# Antibody Fv variants against an ABM domain-containing protein

The target is an ABM domain-containing protein.

Target sequence: MISIVTKWWHVEGRRDEAVAALKDLVEQVKKGEPDTYMYCLHTAVVDGSLPPPTRNEVIFVGAWKDRKAFDDHRDGKLFQDWLAQHLHLFVQNGGKLYVSAEFADRFTGFVRGEAIGTV

Starting Fv: VH: EVQLVQSGAEVKKPGASVKVSCKASGYTFLDHAIHWVRQAPGQGLEWIGGIDPDDGYTKYRQKFQGRVTMTADTSTSTVYMELSSLRSEDTAVYYCARLVNEGGFFGGTLFLDVWGQGTLVTVSS VL: DVQVTQSPSSLSASVGDRVTITCRSSQSLYHSLRGQDLSWYLHKPGKAPQLLIYEASNRASGVPDRFSGSGSGTDFTLTISSLQPEDFATYYCMQLNHLPYTFGQGTKVEIK

Co-folded model of the target and the binder:
């Protein structure tokens, strides 16, 4: 099982559009990708801590059955078409999505189905 | 200096198998996938597949699926490609090449930067 | 499979000539995380292929300035601004956008 944490940055002033597009992505992935086990998107909580988080961050937490399932999501038509259509809502580097990513192998843990039912 | 050194030429009969080695040096072996490309006489380049030595993950072109097996030996920094049920049209020079992926698994620029010298495999009756 | 077609299949040129090779893909090679998934290689008989250009336009380390790449989507170009004796070879483009990865059929550049 492969887990990922990524950060994306939406364009300032376009938060509502970015969030709406991301909700649509989540629904498409839920319906279309049975080997994507977790696909949760978050905005940063700004609470006065230092250094403060960037207000336009989007924090992605995902999990897949295996490396093939992740590669199929990343390179598949569903995600690529969605990203190409909405890329203008997110900060870019040279025409590519500006993103940070950390991959992890889960060595232990659990997920409660009832707690995650709203995704 | 990054190098990929392949095993020597092979002559095989139809129906046999061949196992070509590709020994890597000059970089951290587990950091890069190795892909295999062949060129039959008078033909262009054809991608066969690749292996990530870190977890053993493989990708194969469908026409080779079931006939090709790629493995990695981390103790010798060597990747192997085995092609079975050989046919005369499998006569080719087989190259290994290092895949660079600057963005890691998430994605980033992909290209084959360093190539092995090639291994001629001749299949004749 | 994504088809990649090079033009011309061969050409004859002299040292000092400007050479242009095109590569056309049956599908867009754009990827929102990787950019243009198109690379160019030089291949001489009896030698290993050599990377020239990656991501359509970036020269690989050690590749002379006379080599340049351009293009996006489905149409790509390799340009050699002034041929040198060592540039007579076969040139291949390769797409890495969709599995299986595929090469163009090659363009042989011969001395006139």
């Amino acid at each position: 099982m492969i887990s990922i944490v990524t950060k994306w940055w939406h364009v300032e002033g376009r938060r509502d559009e970015a969030v709406a597009a991301l909700k649509d992505l989540v629904e498409q992935v839920k319906k279309g990708e049975p080997d994507t086990y977790m696909y949760c998107l978050h905005t940063a909580v700004v609470d006065g801590s230092l250094p403060p988080p960037t207000r336009n961050e989007v924090i992605f937490v995902g999990a897949w059955k295996d490396r093939k399932a992740f590669d199929d999501h990343r390179d598949g038509k569903l995600f690529q078409d969605w990203l190409a259509q909405h890329l203008h809502l997110f900060v870019q580097n040279g025409g590519k999505l500006y993103v940070s990513a950390e991959f992890a192998d889960r060595f232990t843990g659990f997920v409660r189905g009832e707690a995650i039912g709203t995704v | 200096e990054v190098q990929l050194v392949q095993s020597g030429a092979e002559v095989k009969k139809p129906g046999a198998s061949v196992k070509v080695s590709c020994k890597a040096s000059g970089y951290t072996f587990l950091d890069h996938a190795i892909h295999w490309v062949r060129q039959a006489p008078g033909q262009g380049l054809e991608w066969i597949g690749g292996i990530d030595p870190d977890d053993g993950y493989t990708k194969y072109r469908q026409k080779f699926q079931g006939r090709v097996t790629m493995t990695a030996d981390t103790s010798t920094s060597t990747v192997y490609m085995e092609l079975s049920s050989l046919r005369s049209e499998d006569t080719a020079v087989y190259y290994c090449a290092r895949l660079v992926n600057e963005g890691g698994f998430f994605g980033g620029t992909l290209f084959l930067d360093v190539w092995g010298q090639g291994t001629l495999v001749t299949v004749s009756s | 499979d994504v088809q990649v077609t090079q033009s011309p299949s061969s050409l004859s040129a002299s040292v000092g000539d400007r050479v242009t090779i095109t590569c056309r893909s049956s599908q867009s090679l754009y990827h929102s995380l990787r950019g243009q998934d198109l690379s160019w290689y030089l291949h001489k008989p009896g030698k290993a292929p050599q990377l020239l250009i990656y991501e359509a336009s970036n020269r690989a380390s050690g590749v002379p300035d006379r080599f340049s790449g351009s293009g996006s989507g489905t149409d790509f170009t390799l340009t050699i601004s002034s041929l040198q004796p060592e540039d007579f070879a076969t040139y291949y483009c390769m797409q890495l956008n969709h599995l299986p990865y595929t090469f163009g059929q090659g363009t042989k550049v011969e001395i006139k």

All structures and outcomes here are computed rather than measured, with each effect judged by comparing predicted interfaces.

## CDR-L1 and the tip of CDR-H3

The first variant applies L:Leu33Gln to the starting Fv, which serves as the template until a variant outranks it. (H: and L: mark the heavy and light chains, target residues have no prefix, and each chain is numbered sequentially.) L:Leu33 lies in CDR-L1 and rests against the target's Arg74, Leu83 and Leu97. Predicted binding is reduced, and the leucine stays. The variant has no reliable pose, but a polar amide is probably a poor partner for two leucines and the aliphatic stem of an arginine.

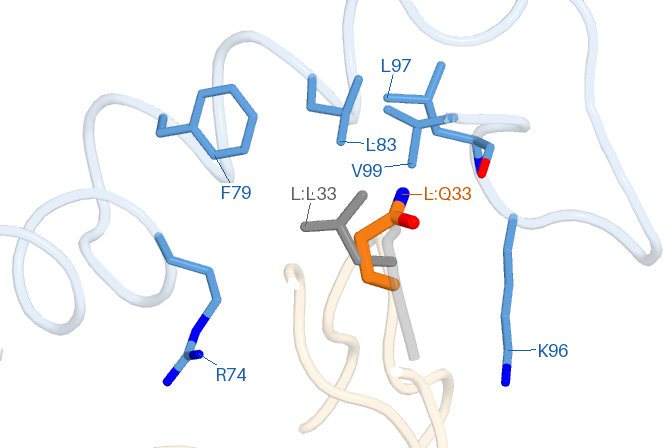
L:Leu33Gln near target Arg74, Phe79, Leu83 and Leu97, with the old side chain in gray, the new one in orange and target residues in blue. These views use one predicted model apiece and draw its polar contacts as dashes; only those that persist from model to model count as bonds in the text.

L:Arg34Ala shortens the next residue in the loop, which forms a salt bridge with Asp75 while lying close to the like-charged Arg74. This variant ranks lower and is set aside. Its placement on the target is uncertain, though the result suggests that the salt bridge is worth more than any relief from repulsion.

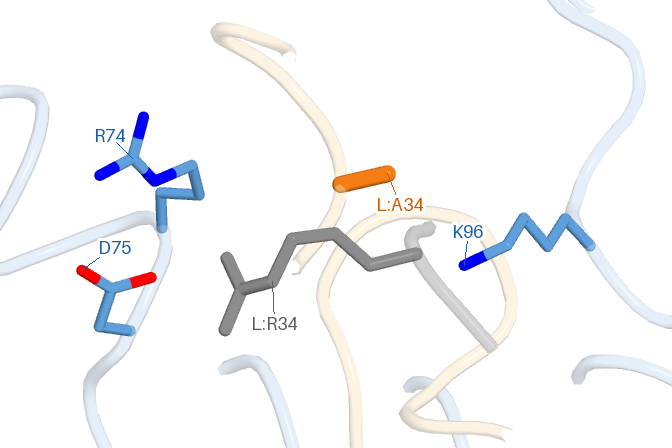
L:Arg34Ala with target Arg74, Asp75 and Lys96.

H:Phe105Trp and L:Ser32Ala come together. In CDR-H3, H:Phe105 lies against Arg67, Phe70 and Phe103, and its backbone hydrogen-bonds to Arg74. In CDR-L1, L:Ser32 touches Leu83 and uses its backbone to bond with Gln80 and the main chain of Leu97. The result is a large predicted gain, and both mutations enter the template.

The tryptophan keeps Arg67, Phe103 and the backbone bond but no longer packs against Phe70. The alanine preserves all of the serine's contacts, so the hydroxyl appears dispensable. A broader ring may cover the target better, and a methyl group may suit Leu83, but the contacts do not explain so large a gain and neither mutation can be credited alone.

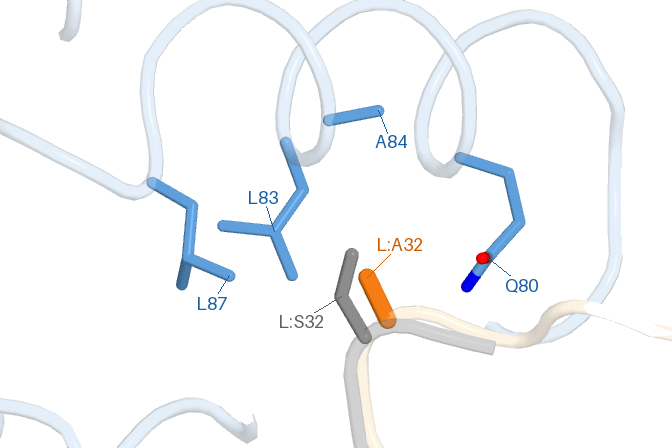
L:Ser32Ala with target Gln80, Leu83, Ala84 and Leu87.

## The light-chain rim near target Lys96

L:Gly35Arg puts a long, charged side chain on a CDR-L1 residue that only grazes Lys96. The modelled interface deteriorates sharply, so the glycine is kept. No dependable pose emerges. The arginine may repel Lys96, or the loop may need the small size and backbone freedom of glycine.

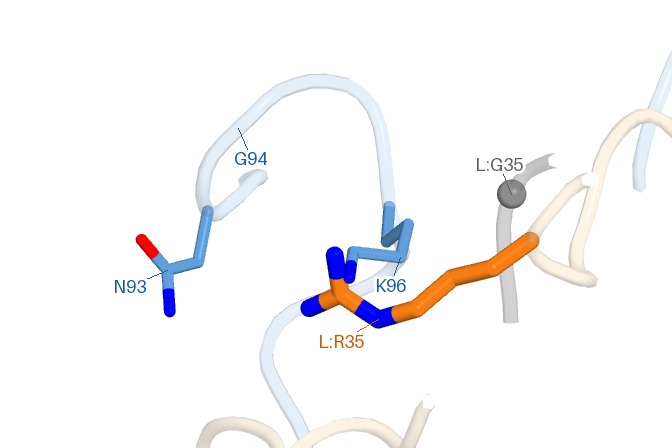
L:Gly35Arg, superimposed on the template's pose, with target Asn93, Gly94 and Lys96.

The next variant combines L:Tyr30Arg with L:Glu55Arg. In the template, L:Tyr30 of CDR-L1 brushes Gln80, Ala84, Leu87 and Gly95, while L:Glu55 of CDR-L2 forms a salt bridge with Lys96. The pair underperforms badly in silico and is dropped. The complex cannot be placed with confidence. Reversing the charge opposite Lys96 is a plausible cause, although the loss of the tyrosine ring may also contribute.

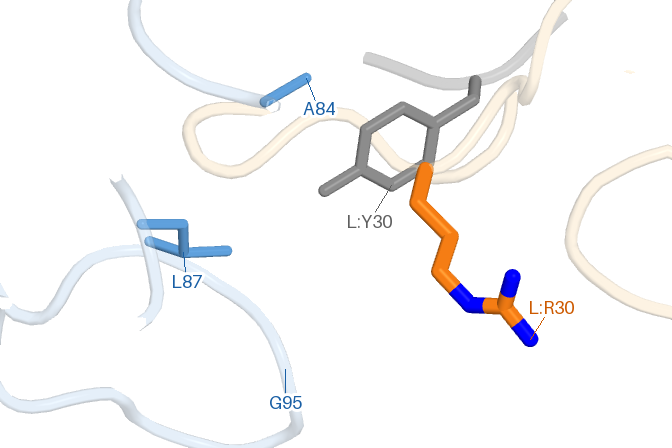
L:Tyr30Arg with target Ala84, Leu87 and Gly95.

## CDR-H3 and the target's strands

H:Trp105Pro is paired with L:Arg34Phe. The tryptophan covers Arg67 and Phe103 and bonds to Arg74 through its backbone, and the arginine pairs with Asp75. A large predicted loss follows, leaving the template as it is. With no trustworthy pose, the explanation rests on chemistry: proline removes the aromatic surface and constrains the backbone, and phenylalanine cannot form a salt bridge. Either or both could be responsible.

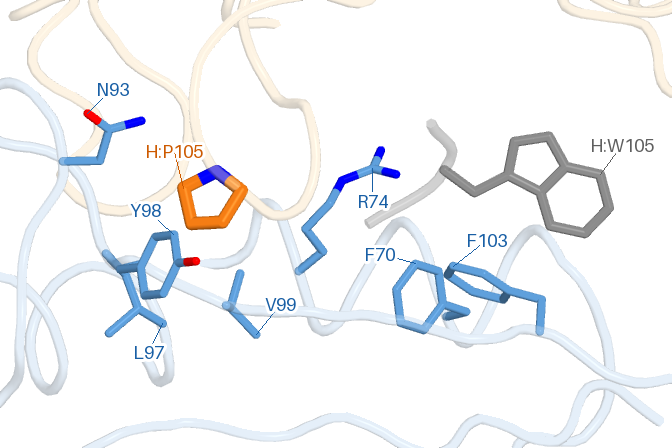
H:Trp105Pro, superimposed on the template's pose, with target Phe70, Arg74, Val99 and Phe103.

H:Phe106Met alters the CDR-H3 residue that sits in a largely hydrophobic pocket, formed by Ile4, Thr6, Ala101 and Phe103 on the strands, Phe70 on a helix and Val99 on a loop. Predicted binding is essentially unchanged, and the template retains phenylalanine. Methionine holds on to Val99, Ala101 and Phe103 but gives up Ile4, Thr6 and Phe70. Its flexible, nonpolar chain may fit the remaining surface well enough to compensate.

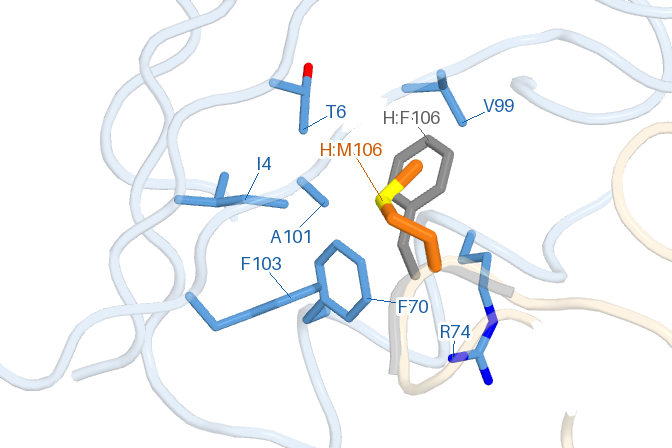
H:Phe106Met with target Ile4, Thr6, Phe70, Val99, Ala101 and Phe103.

## The polar patch around target Asp75 and Gln80

L:Asn97Arg changes a CDR-L3 residue that has no consistent contact with the target. The modelled interface improves, and this variant becomes the template. The arginine hydrogen-bonds to the backbone of Asp75, probably because it spans a gap that asparagine cannot. CDR-L1 adjusts as well: L:Arg34 gains a backbone hydrogen bond to Lys96, while L:Ala32 loses its main-chain bond with target Leu97.

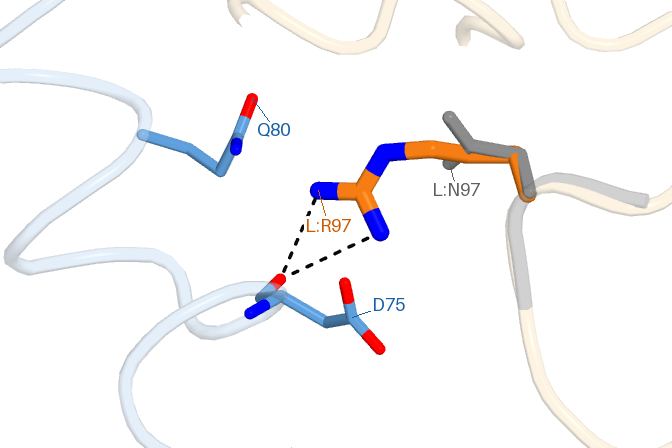
L:Asn97Arg with target Asp75 and Gln80.

L:His31Glu and L:Arg34Trp together change the CDR-L1 residues that face Asp75. L:His31 hydrogen-bonds to Asp75 and Gln80 and leans on the latter, while L:Arg34 supplies the salt bridge and the backbone bond to Lys96. This variant ranks far lower and is discarded. Its binding mode is unresolved. Placing a carboxylate beside Asp75 while removing a positive partner is likely to be unfavorable, and the bulk of tryptophan may add to the cost.

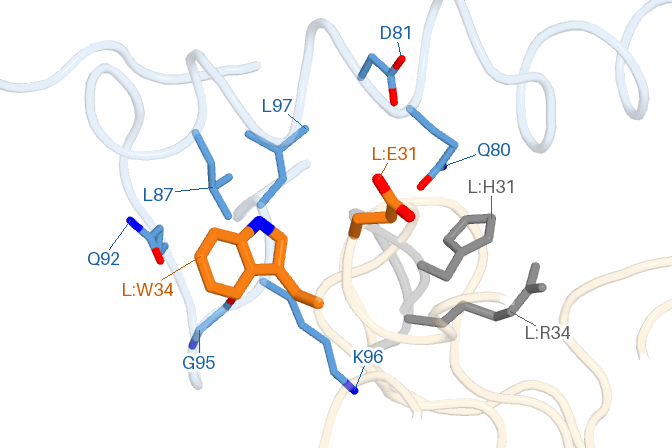
L:His31Glu and L:Arg34Trp, superimposed on the template's pose, with target Gln80, Asp81, Leu87 and Lys96.

L:Arg97His replaces the CDR-L3 arginine that reaches the backbone of Asp75. Predicted binding is greatly reduced, so the arginine remains. Histidine makes no lasting contact with the target. Nearby, L:Arg34 loses its bond to Lys96, L:Ala32 regains its bond with target Leu97, and L:Tyr30 bonds to the backbone of Gly95. Like asparagine, histidine seems too short to reach Asp75, although the contacts alone do not account for the size of the drop.

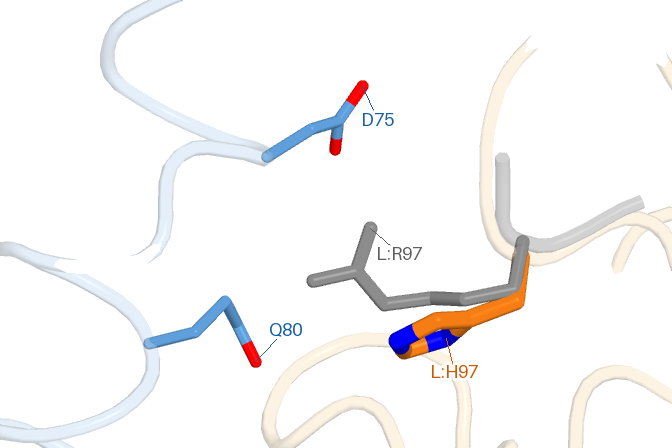
L:Arg97His with target Asp75 and Gln80.

H:Asp52Ala and L:His31Thr affect separate polar sites. H:Asp52 in CDR-H2 lies against Arg67 and forms a salt bridge with it, and L:His31 bonds to Asp75 and Gln80. The predicted loss is large, and neither mutation is carried forward. The pose is too uncertain to show new contacts. Alanine cannot pair with Arg67, and threonine probably lacks the histidine's reach, but their effects cannot be separated.

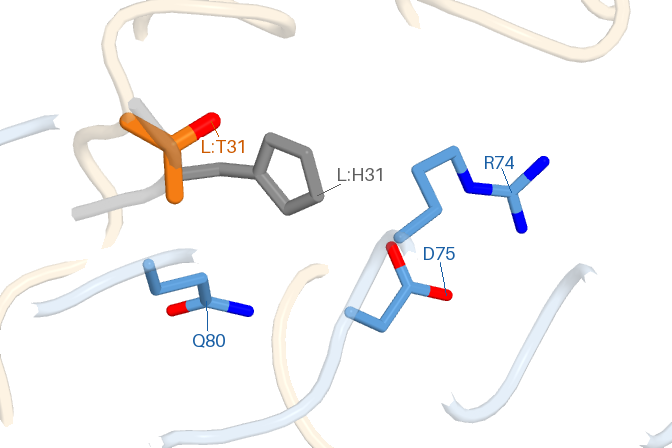
L:His31Thr with target Arg74, Asp75 and Gln80.

## The hydrophobic pocket and the adjoining light-chain loops

H:Phe106Leu with L:Arg34Tyr replaces both the ring in the hydrophobic pocket and the salt-bridge partner of Asp75. The variant ranks far below the template and is not kept. Leucine touches only Val99, Ala101 and Phe103, and H:Trp105 picks up Ile2. The tyrosine retains the backbone bond to Lys96 but has no salt bridge. Methionine gives up the same pocket contacts at no evident cost, and every variant lacking L:Arg34 ranks lower, so the missing arginine is the likelier cause. A poor fit of the branched leucine remains possible.

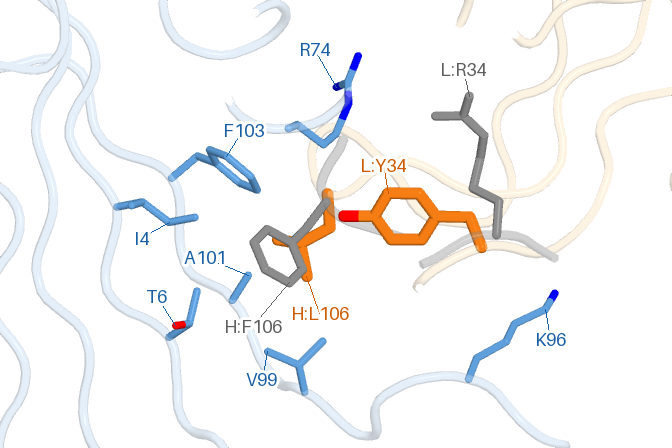
H:Phe106Leu and L:Arg34Tyr with target Arg74, Lys96, Val99, Ala101 and Phe103.

H:Phe106Tyr and H:Gly107Ser change adjacent CDR-H3 residues. The phenylalanine spans the pocket, whereas the glycine has no stable contact. This variant outperforms the template in silico and takes its place. Tyrosine keeps Ile4, Thr6, Phe70, Val99, Ala101 and Phe103, the serine lightly touches Val99, and H:Trp105 gains packing against Ile2. The tyrosine hydroxyl shows no hydrogen bond to the target, so the gain may reflect a better-seated loop, with either mutation contributing.

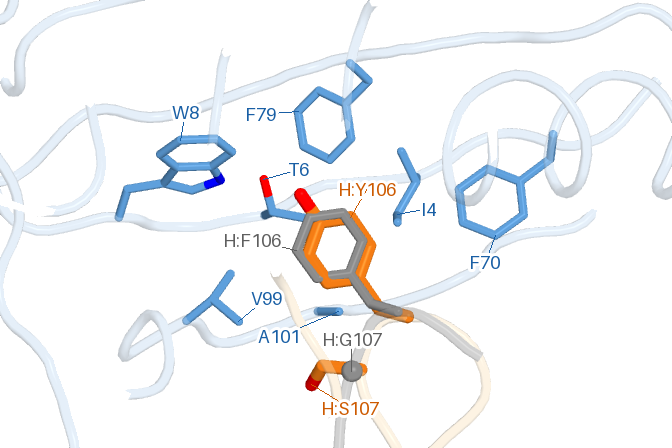
H:Phe106Tyr and H:Gly107Ser with target Ile4, Thr6, Trp8, Phe70, Val99 and Ala101.

L:His31Asn is combined with L:Asn58Lys. In this template, L:His31 rests against Arg74 and Gln80 and hydrogen-bonds to Asp75 and Gln80, while L:Asn58 in CDR-L2 makes no regular contact. The modelled interface deteriorates, and the template stands. L:Asn31 keeps the hydrogen bonds but loses the packing, and L:Lys58 brings a positive charge close to Lys96. Either change could explain the loss.

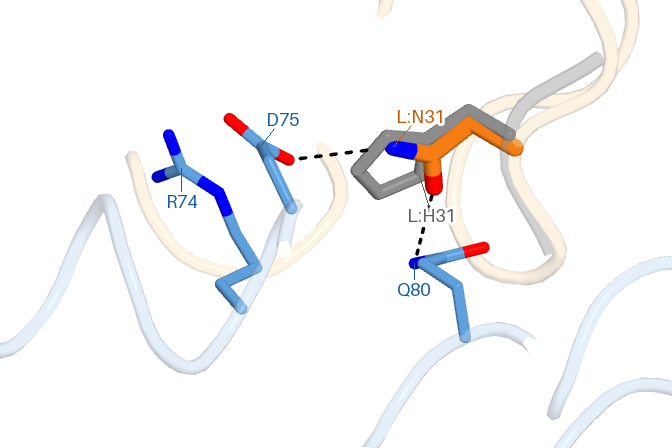
L:His31Asn with target Arg74, Asp75 and Gln80.

## The whole interface

The best design overall carries H:Phe105Trp, H:Phe106Tyr, H:Gly107Ser, L:Ser32Ala and L:Asn97Arg. It ranks far higher than the starting Fv, and its interface is predicted with confidence.

Final Fv: VH: EVQLVQSGAEVKKPGASVKVSCKASGYTFLDHAIHWVRQAPGQGLEWIGGIDPDDGYTKYRQKFQGRVTMTADTSTSTVYMELSSLRSEDTAVYYCARLVNEGGWYSGTLFLDVWGQGTLVTVSS VL: DVQVTQSPSSLSASVGDRVTITCRSSQSLYHALRGQDLSWYLHKPGKAPQLLIYEASNRASGVPDRFSGSGSGTDFTLTISSLQPEDFATYYCMQLRHLPYTFGQGTKVEIK

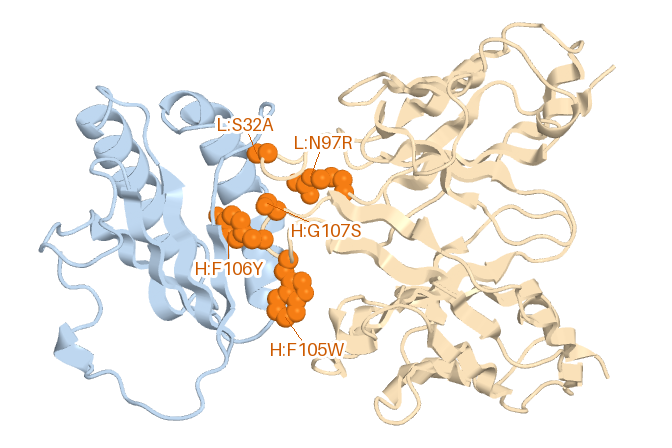
The final complex, with the target in pale blue, the binder in pale orange and the side chains that differ from the start as orange spheres.

On the target's nonpolar surfaces, the predictions favor an aromatic CDR-H3 tip, with H:Trp105 against Ile2, Arg67 and Phe103 and H:Tyr106 across the pocket. Their gains come jointly with L:Ala32 and H:Ser107, respectively, so those pairs are best kept together. Methionine is tolerated at H:106 but brings no predicted benefit. L:33 is best left hydrophobic, as the leucine that meets Arg74, Phe79, Leu83 and Leu97.

Around this core, the predictions favor complementary charges and hydrogen bonds. Asp75 is served by the ring of L:His31, the positive charge of L:Arg34 and the long reach of L:Arg97. Arg67 pairs with the acidic H:Asp52 and H:Asp55, and Lys96 with L:Glu55. H:Tyr57 lies against Arg67 and Lys68 and bonds to Asp71, although neither it nor H:Asp55 is tested by mutation.

The clearest things to avoid are a polar residue such as glutamine at L:33, removal of the arginine at L:34 or L:97, and an arginine in place of L:Gly35. With less certainty, because the evidence comes from paired mutations, the predictions also disfavor positive charge in CDR-L2 near Lys96, proline at H:105, and replacement of L:His31 or H:Asp52.